Scientist: How does a small protein grip a surface that mixes charged side chains with aromatic rings and prolines, spread over strands and loops? It has to cover nonpolar patches without stranding charges away from water. Our target is a DUF4258 domain-containing protein from Ralstonia, and the design is a 93-residue minibinder.

Target: MNKLITTIIFALLFIPQRHTMAAGKLVNEISATKKPERFKPNRVDNIVKKYITEGISKSTAKEILASEGFKVTEEETRQPIPDCPDCESSVVVGRYDHKPILSLVYDYGIAIEIGFRNGNVAVVRGWYVKNTY

Starting binder: MPLKYKFSPEKLKKLAELAKADPRLREVEVNDDGSIYAEADRQKSVNAFIDQLERYIKENPDLKGYRLEYFQIPLFSRRKRSRVAQFISIVPA

Modelled complex:
Amino acid sequence: MNKLITTIIFALLFIPQRHTMAAGKLVNEISATKKPERFKPNRVDNIVKKYITEGISKSTAKEILASEGFKVTEEETRQPIPDCPDCESSVVVGRYDHKPILSLVYDYGIAIEIGFRNGNVAVVRGWYVKNTY
Amino acid sequence: MPLKYKFSPEKLKKLAELAKADPRLREVEVNDDGSIYAEADRQKSVNAFIDQLERYIKENPDLKGYRLEYFQIPLFSRRKRSRVAQFISIVPA
């Protein structure tokens, strides 16, 4: 066996991915929908609900978002969550930015907000967003 | 699937005048369906605009039974890293 060839293959496997983030099925499905206009997000609740099912636990919801490539935070809201006045005051927020490699003038992003009742998913909201630099 | 308030052209114009006159906002856009994009240097400036919109809703009989729905829009540009943005809709309560 040629040790030089084996070493080169291992080195290539360890090169960091600087230009591409692996997108999960949720991100890919949202990204395949009609592109939003500047200043007017598209609602994507129906797509998000396929992956974040009502009734699953907070920890499961966070794990799903993280496995899909979202940056996940837990945040306190200042107002009742829409359509869930008895929801907990904290929400899970998932944020994903998608920067097309060839675009220098705009960016696309996804924001997901999850509200909970008694520690389980009760409300899911999602937005597909276009930003410009 | 809640139905959004359907704005008359007169009310869209009034809403746009309120939004564009706000000196606290760096950028504002009122869309055809009455939804609003609001961007400012500080969250308290957007919050003050939202408070003005809440007063507008309370003072307008046509908007009885409606409320604001809003969320923070991610801003991905390093040029806007210190800015905040909100997308605001008027929806059934």

Colleague: The structures are models, and every effect on binding is an estimate drawn from them, with no experimental test. Each round is compared with the running best, initially the starting binder.

Scientist: What happens with F71V and F87Y, on binder strands 3 and 4?

Colleague: Predicted affinity is about the same, so neither is kept. Binder Phe71 lies against target Pro41 and Trp127, while the smaller valine reaches only Trp127. Binder Tyr87 retains the phenylalanine's contacts with target Lys40 and Pro41 and adds Trp127, so gain and loss may offset each other.

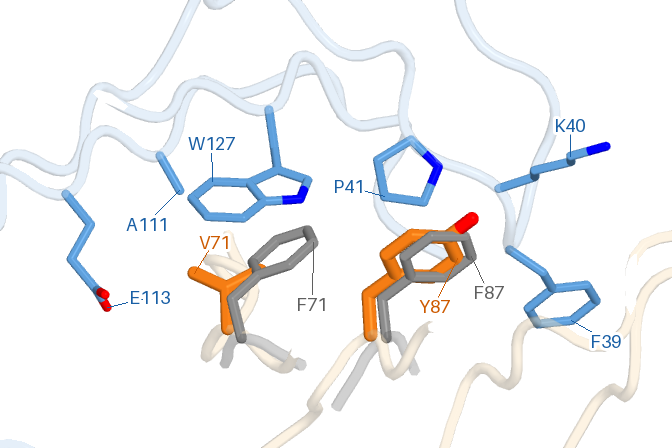
F71V and F87Y, with old side chains gray and new ones orange, beside blue target residues including Lys40, Pro41 and Trp127. Each close-up shows one of several predicted models, with close polar atoms joined by dashes; the discussion ignores those that don't recur across predictions.

Scientist: And S77E, in the binder loop after strand 3?

Colleague: It is predicted to be harmless but no help, and serine stays. Binder Ser77 rests against target Tyr133, whereas glutamate finds no lasting partner. That contact appears dispensable here, although nearby contacts also shift.

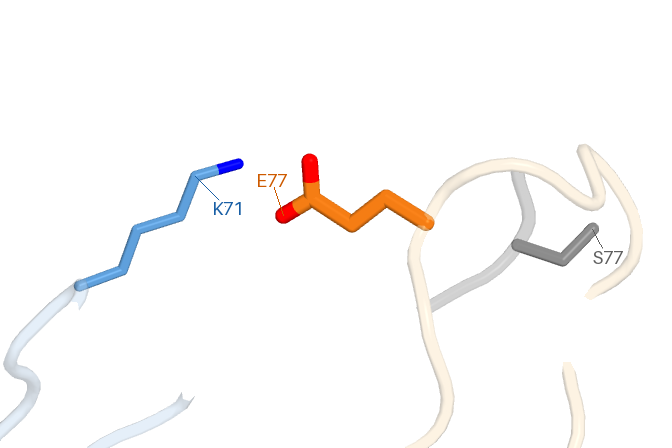
S77E near target Lys71, with the old binder superimposed on the new pose.

Scientist: What about N31I, on strand 1?

Colleague: It underperforms in silico and is dropped. Binder Asn31 hydrogen-bonds to the backbone of target Phe39. Isoleucine touches target Phe39 and Lys40, but its hydrocarbon side chain cannot form that bond. Nonpolar contact seems a poor replacement for pairing with a polar backbone group.

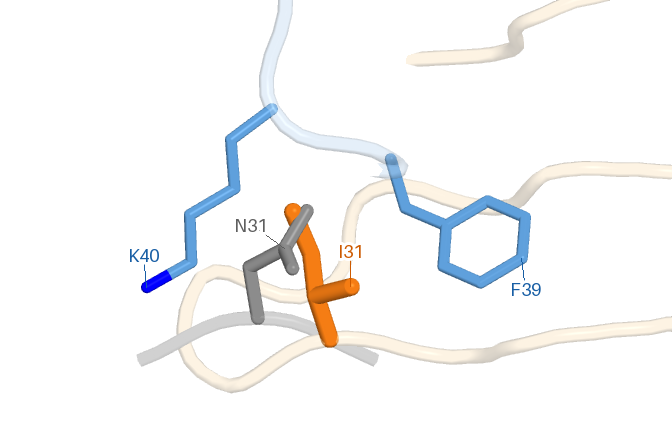
N31I beside target Phe39 and Lys40.

Scientist: Suppose N31T comes together with F71M?

Colleague: That design is expected to be a far weaker binder and is discarded. The original residues supply the bond to target Phe39 and contact with target Pro41 and Trp127. The variant cannot be placed reliably on the target, so there are no new contacts to interpret, and this round cannot separate the two substitutions.

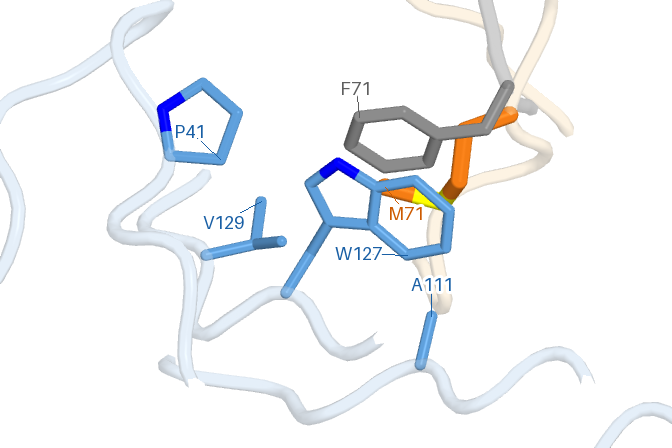
F71M with target Pro41, Ala111, Trp127 and Val129.

Scientist: How does R67M, on strand 3, fare?

Colleague: It is predicted to strengthen binding and becomes the running best. Binder Arg67 touches target Pro82; methionine covers both Pro80 and Pro82, and binder Val91 now meets Pro82 too. Proline rings offer nonpolar surface, which probably suits a flexible, uncharged side chain better than arginine.

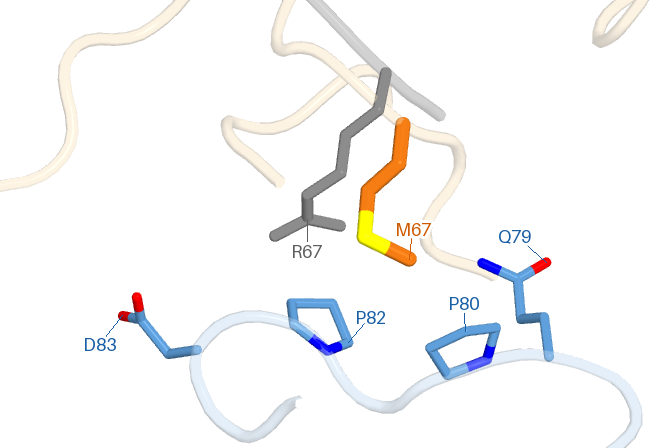
R67M beside target Gln79, Pro80, Pro82 and Asp83.

Scientist: With Met67 in place, what do E29A on strand 1 and F76L in the loop do?

Colleague: They leave predicted affinity essentially level and are not adopted. Alanine still touches target Phe39. Leucine loses target Asp97 but keeps Tyr106, Asn131, Tyr133 and a hydrogen bond to Thr132. That bond joins two backbones and needs no particular side chain, which may help explain the tolerance.

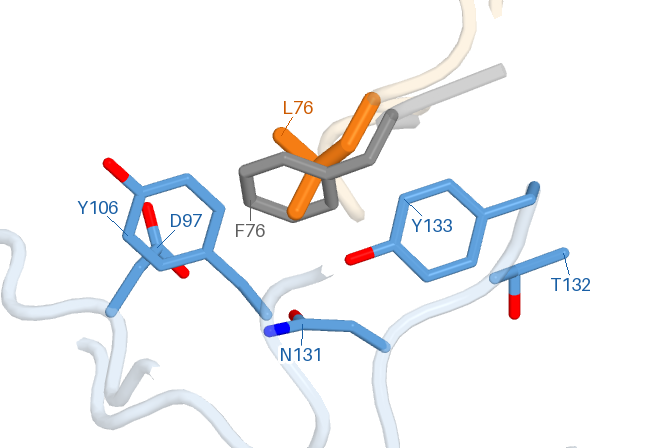
F76L among target Asp97, Tyr106, Asn131, Thr132 and Tyr133.

Scientist: What of N47F, in helix 2, with F87L?

Colleague: Predicted affinity is lower, so both are left behind. Binder Phe47 settles against target Arg78, which asparagine only grazes. Binder Leu87 keeps target Pro41 but loses Lys40. Giving up the broad aromatic ring at 87 may cost more than the new contact returns, though either substitution could be responsible.

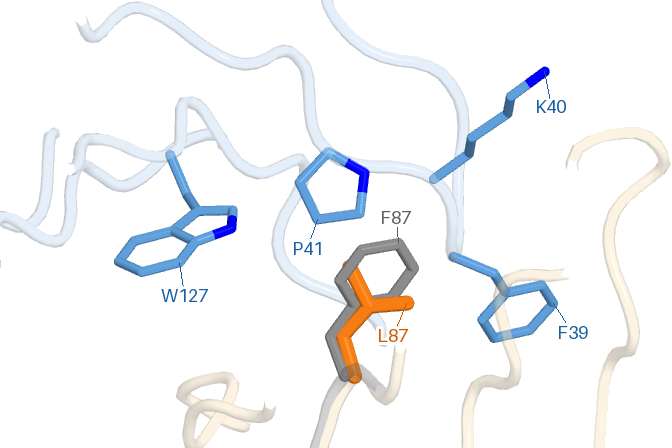
F87L near target Phe39, Lys40, Pro41 and Trp127.

Scientist: E27R reverses a charge on strand 1. What follows?

Colleague: It performs about equally in silico, and glutamate remains. Both side chains touch target Phe39. Arginine brings a like charge near target Arg38, while binder Arg83 gains a hydrogen bond to the backbone of target Tyr133. These may balance, or water may screen the repulsion.

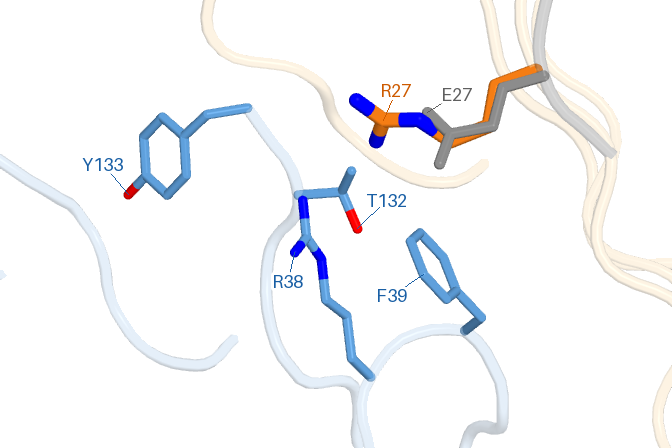
E27R with target Arg38, Phe39, Thr132 and Tyr133.

Scientist: And Y37E, on strand 2?

Colleague: This substitution is predicted to be very harmful and is rejected. Binder Tyr37 lies against target Phe39, whereas the glutamate variant has no dependable modelled placement. Plausibly, a short, charged side chain cannot cover the target's ring as another aromatic does.

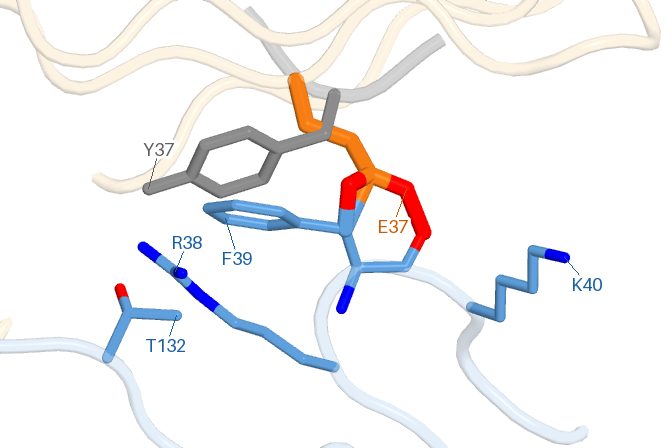
Y37E beside target Arg38, Phe39, Lys40 and Thr132.

Scientist: What about S35V, also on strand 2, with F76K?

Colleague: The pair outperforms the running best in silico, and both carry forward. Binder Lys76 keeps contact with target Asp97, Tyr106, Asn131 and Tyr133, and gains a salt bridge to Asp97, though the backbone bond to Thr132 goes. Position 35 merely brushes the target, at Lys40 before and Pro41 after. The bridge is a tempting explanation, but valine also favors strands, and neither substitution is isolated.

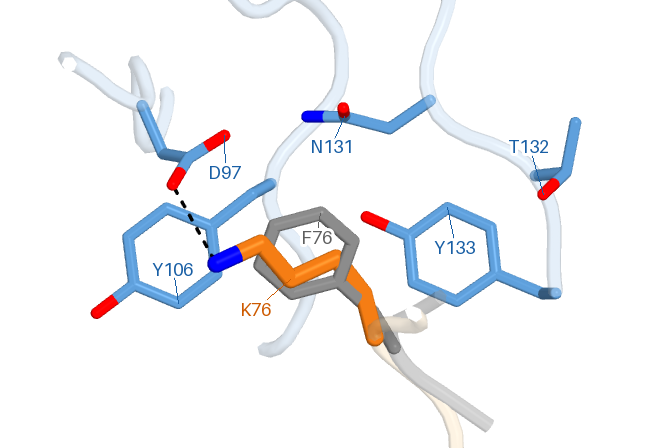
F76K among target Asp97, Tyr106, Asn131, Thr132 and Tyr133.

Scientist: What does E69D do on strand 3?

Colleague: It is predicted to weaken binding greatly, so Glu69 stays. That glutamate forms salt bridges with target Arg43 and Arg125 and touches Pro82 and Trp127. Aspartate, one methylene shorter, keeps Arg125 and Pro82 but loses Arg43 and Trp127. With charge unchanged, reach is the likely issue.

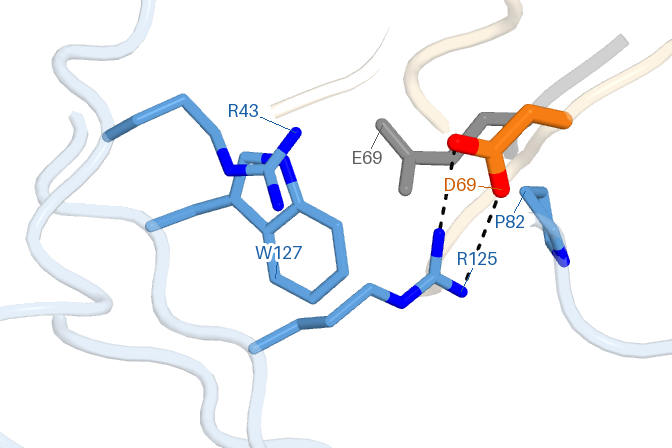
E69D with target Arg43, Pro82, Arg125 and Trp127.

Scientist: How about I73M, in the loop just past that strand?

Colleague: Predicted affinity is higher, making this the running best. Binder Ile73 only skims target Arg95 and Thr132; methionine nestles against Val129, Thr132 and Tyr133. Its longer, unbranched chain probably fits that surface better. Binder Glu39 also gains contact with target Tyr133, and binder Gln72 hydrogen-bonds to target Arg95. The bridge from binder Lys76 to target Asp97 disappears, suggesting it is not essential.

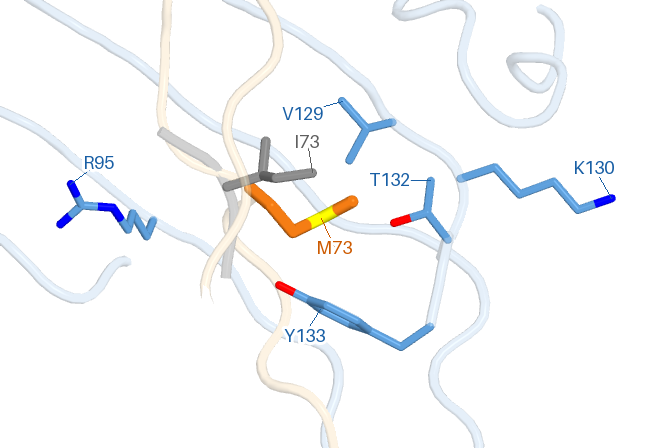
I73M near target Arg95, Val129, Thr132 and Tyr133.

Scientist: What happens with N31T alone?

Colleague: It underperforms badly in silico and is not kept. Like isoleucine, threonine touches target Phe39 and Lys40 but lacks the bond to the Phe39 backbone. Its hydroxyl presumably cannot reach where asparagine's amide does. This substitution could account for the earlier result with F71M, although that does not show methionine at 71 to be harmless.

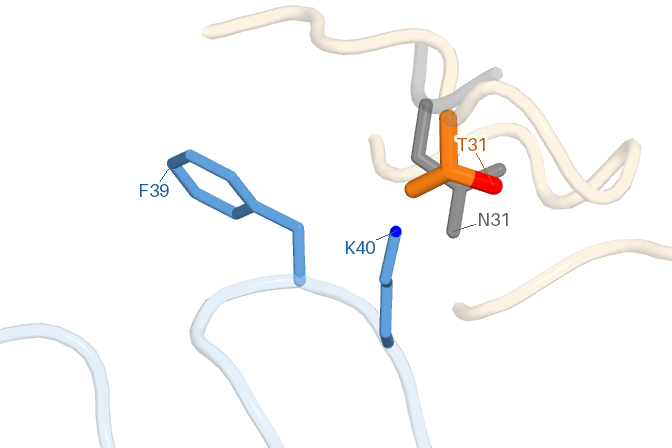
N31T beside target Phe39 and Lys40.

Scientist: And E29N with M67K?

Colleague: A much weaker binder is expected, so the running best stands. Binder Asn29 still touches target Phe39, but Lys67 gives up methionine's contacts with target Gln79, Pro80 and Pro82 and holds no others. Since methionine also outperforms arginine there in silico, position 67 is the likelier cause, though E29N may contribute.

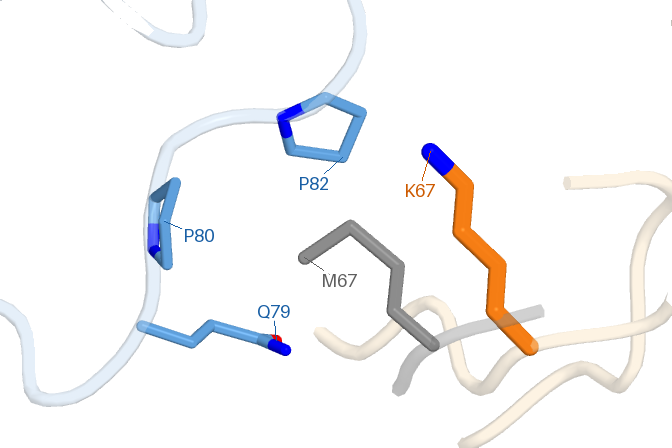
M67K with target Gln79, Pro80 and Pro82.

Scientist: What comes of Q43K, in helix 2?

Colleague: Predicted affinity is far lower, and glutamine is retained. Binder Gln43 has no persistent target partner, and lysine scarcely reaches target Glu75. Elsewhere, binder Tyr37, Glu39 and Gln72 lose interactions with target Thr132, Tyr133 and Arg95, respectively. The effect may be indirect; the local contacts do not explain it.

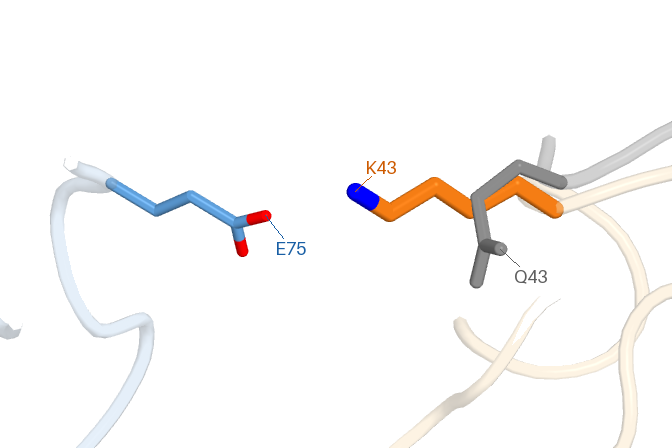
Q43K near target Glu75.

Scientist: And F7Y, in a loop near the binder's amino terminus?

Colleague: No real change in binding is predicted, so Phe7 remains. Neither ring engages the target steadily, and the added hydroxyl apparently has nothing there to gain or disturb.

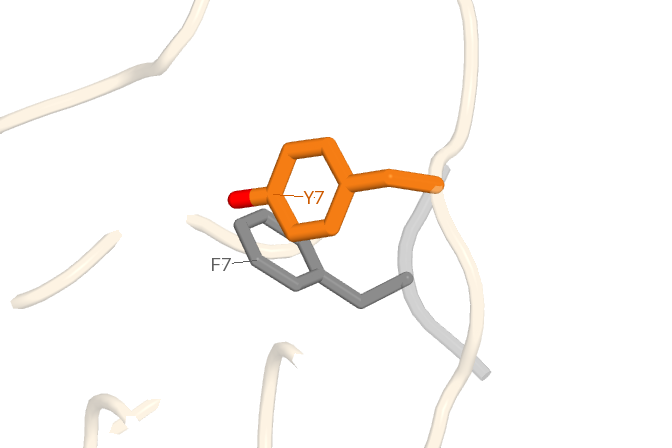
F7Y, with no target residue near enough to show.

Scientist: How does L68T, on strand 3, turn out?

Colleague: It is predicted to be strongly harmful and is set aside. Threonine keeps leucine's backbone hydrogen bond to target Gln79 and even adds another bond to it, so these contacts do not explain the drop. Binder Glu39, Gln72 and Met73 all lose interactions elsewhere. Perhaps leucine supports the fold that positions them.

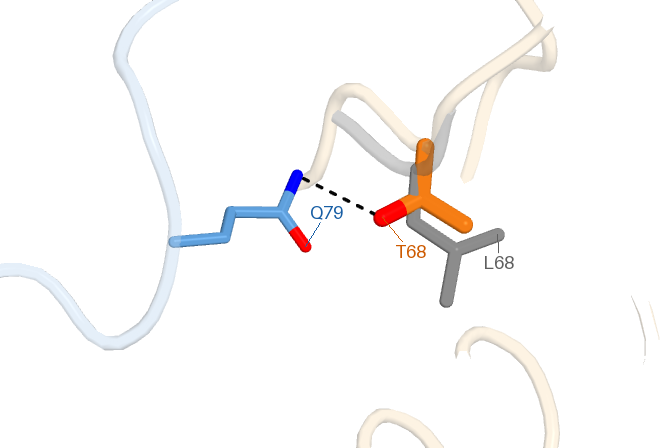
L68T beside target Gln79.

Scientist: What about the loop substitution L63F together with E69D?

Colleague: The pair underperforms by a wide margin in silico, and neither is adopted. Position 63 has no stable target contact in either form. Binder Asp69 again loses target Arg43 and Trp127, and now sits near the like charge of target Glu113. The earlier result for E69D alone suggests it is enough to explain this one.

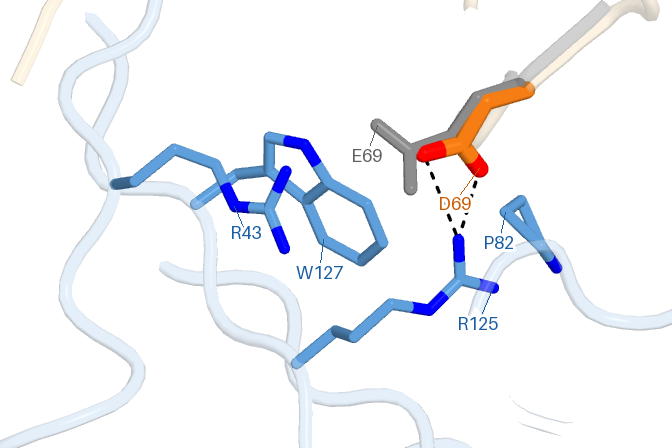
E69D among target Arg43, Pro82, Arg125 and Trp127.

Scientist: Which design is best overall?

Colleague: The one carrying S35V, R67M, I73M and F76K. It is expected to be a far stronger binder than the start, and its interface is modelled with confidence.

Final binder: MPLKYKFSPEKLKKLAELAKADPRLREVEVNDDGVIYAEADRQKSVNAFIDQLERYIKENPDLKGYMLEYFQMPLKSRRKRSRVAQFISIVPA

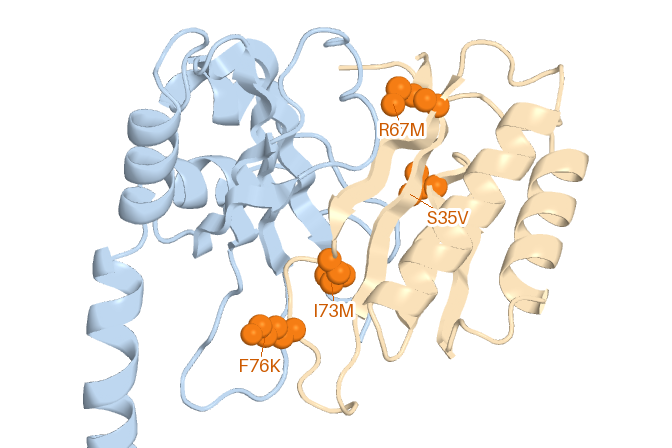
The final complex, with the target pale blue, the binder pale orange and side chains that differ from the start as orange spheres.

Scientist: So what does this target want from a binder?

Colleague: The predictions favor precise polar contacts alongside flexible nonpolar ones. Binder position 31 needs asparagine for the backbone of target Phe39, and position 69 needs glutamate's reach to target Arg43 and Arg125. Methionine is favored at 67, over target Pro80 and Pro82, and at 73, against target Val129, Thr132 and Tyr133. The models also favor keeping aromatic Tyr37 against target Phe39. Binder Phe71 and Phe87 cover target Pro41, though the evidence on them comes only from paired substitutions.

Binder positions 7, 27 and 77 appear tolerant of the substitutions tried, as do 29 and 76 in some pairings. The predictions argue against shortening Glu69, putting isoleucine or threonine at 31, or placing an acid at 37 or a positive charge at 67. They also favor retaining Gln43 and Leu68, where a seemingly complementary charge or an extra hydrogen bond comes with losses elsewhere in the interface.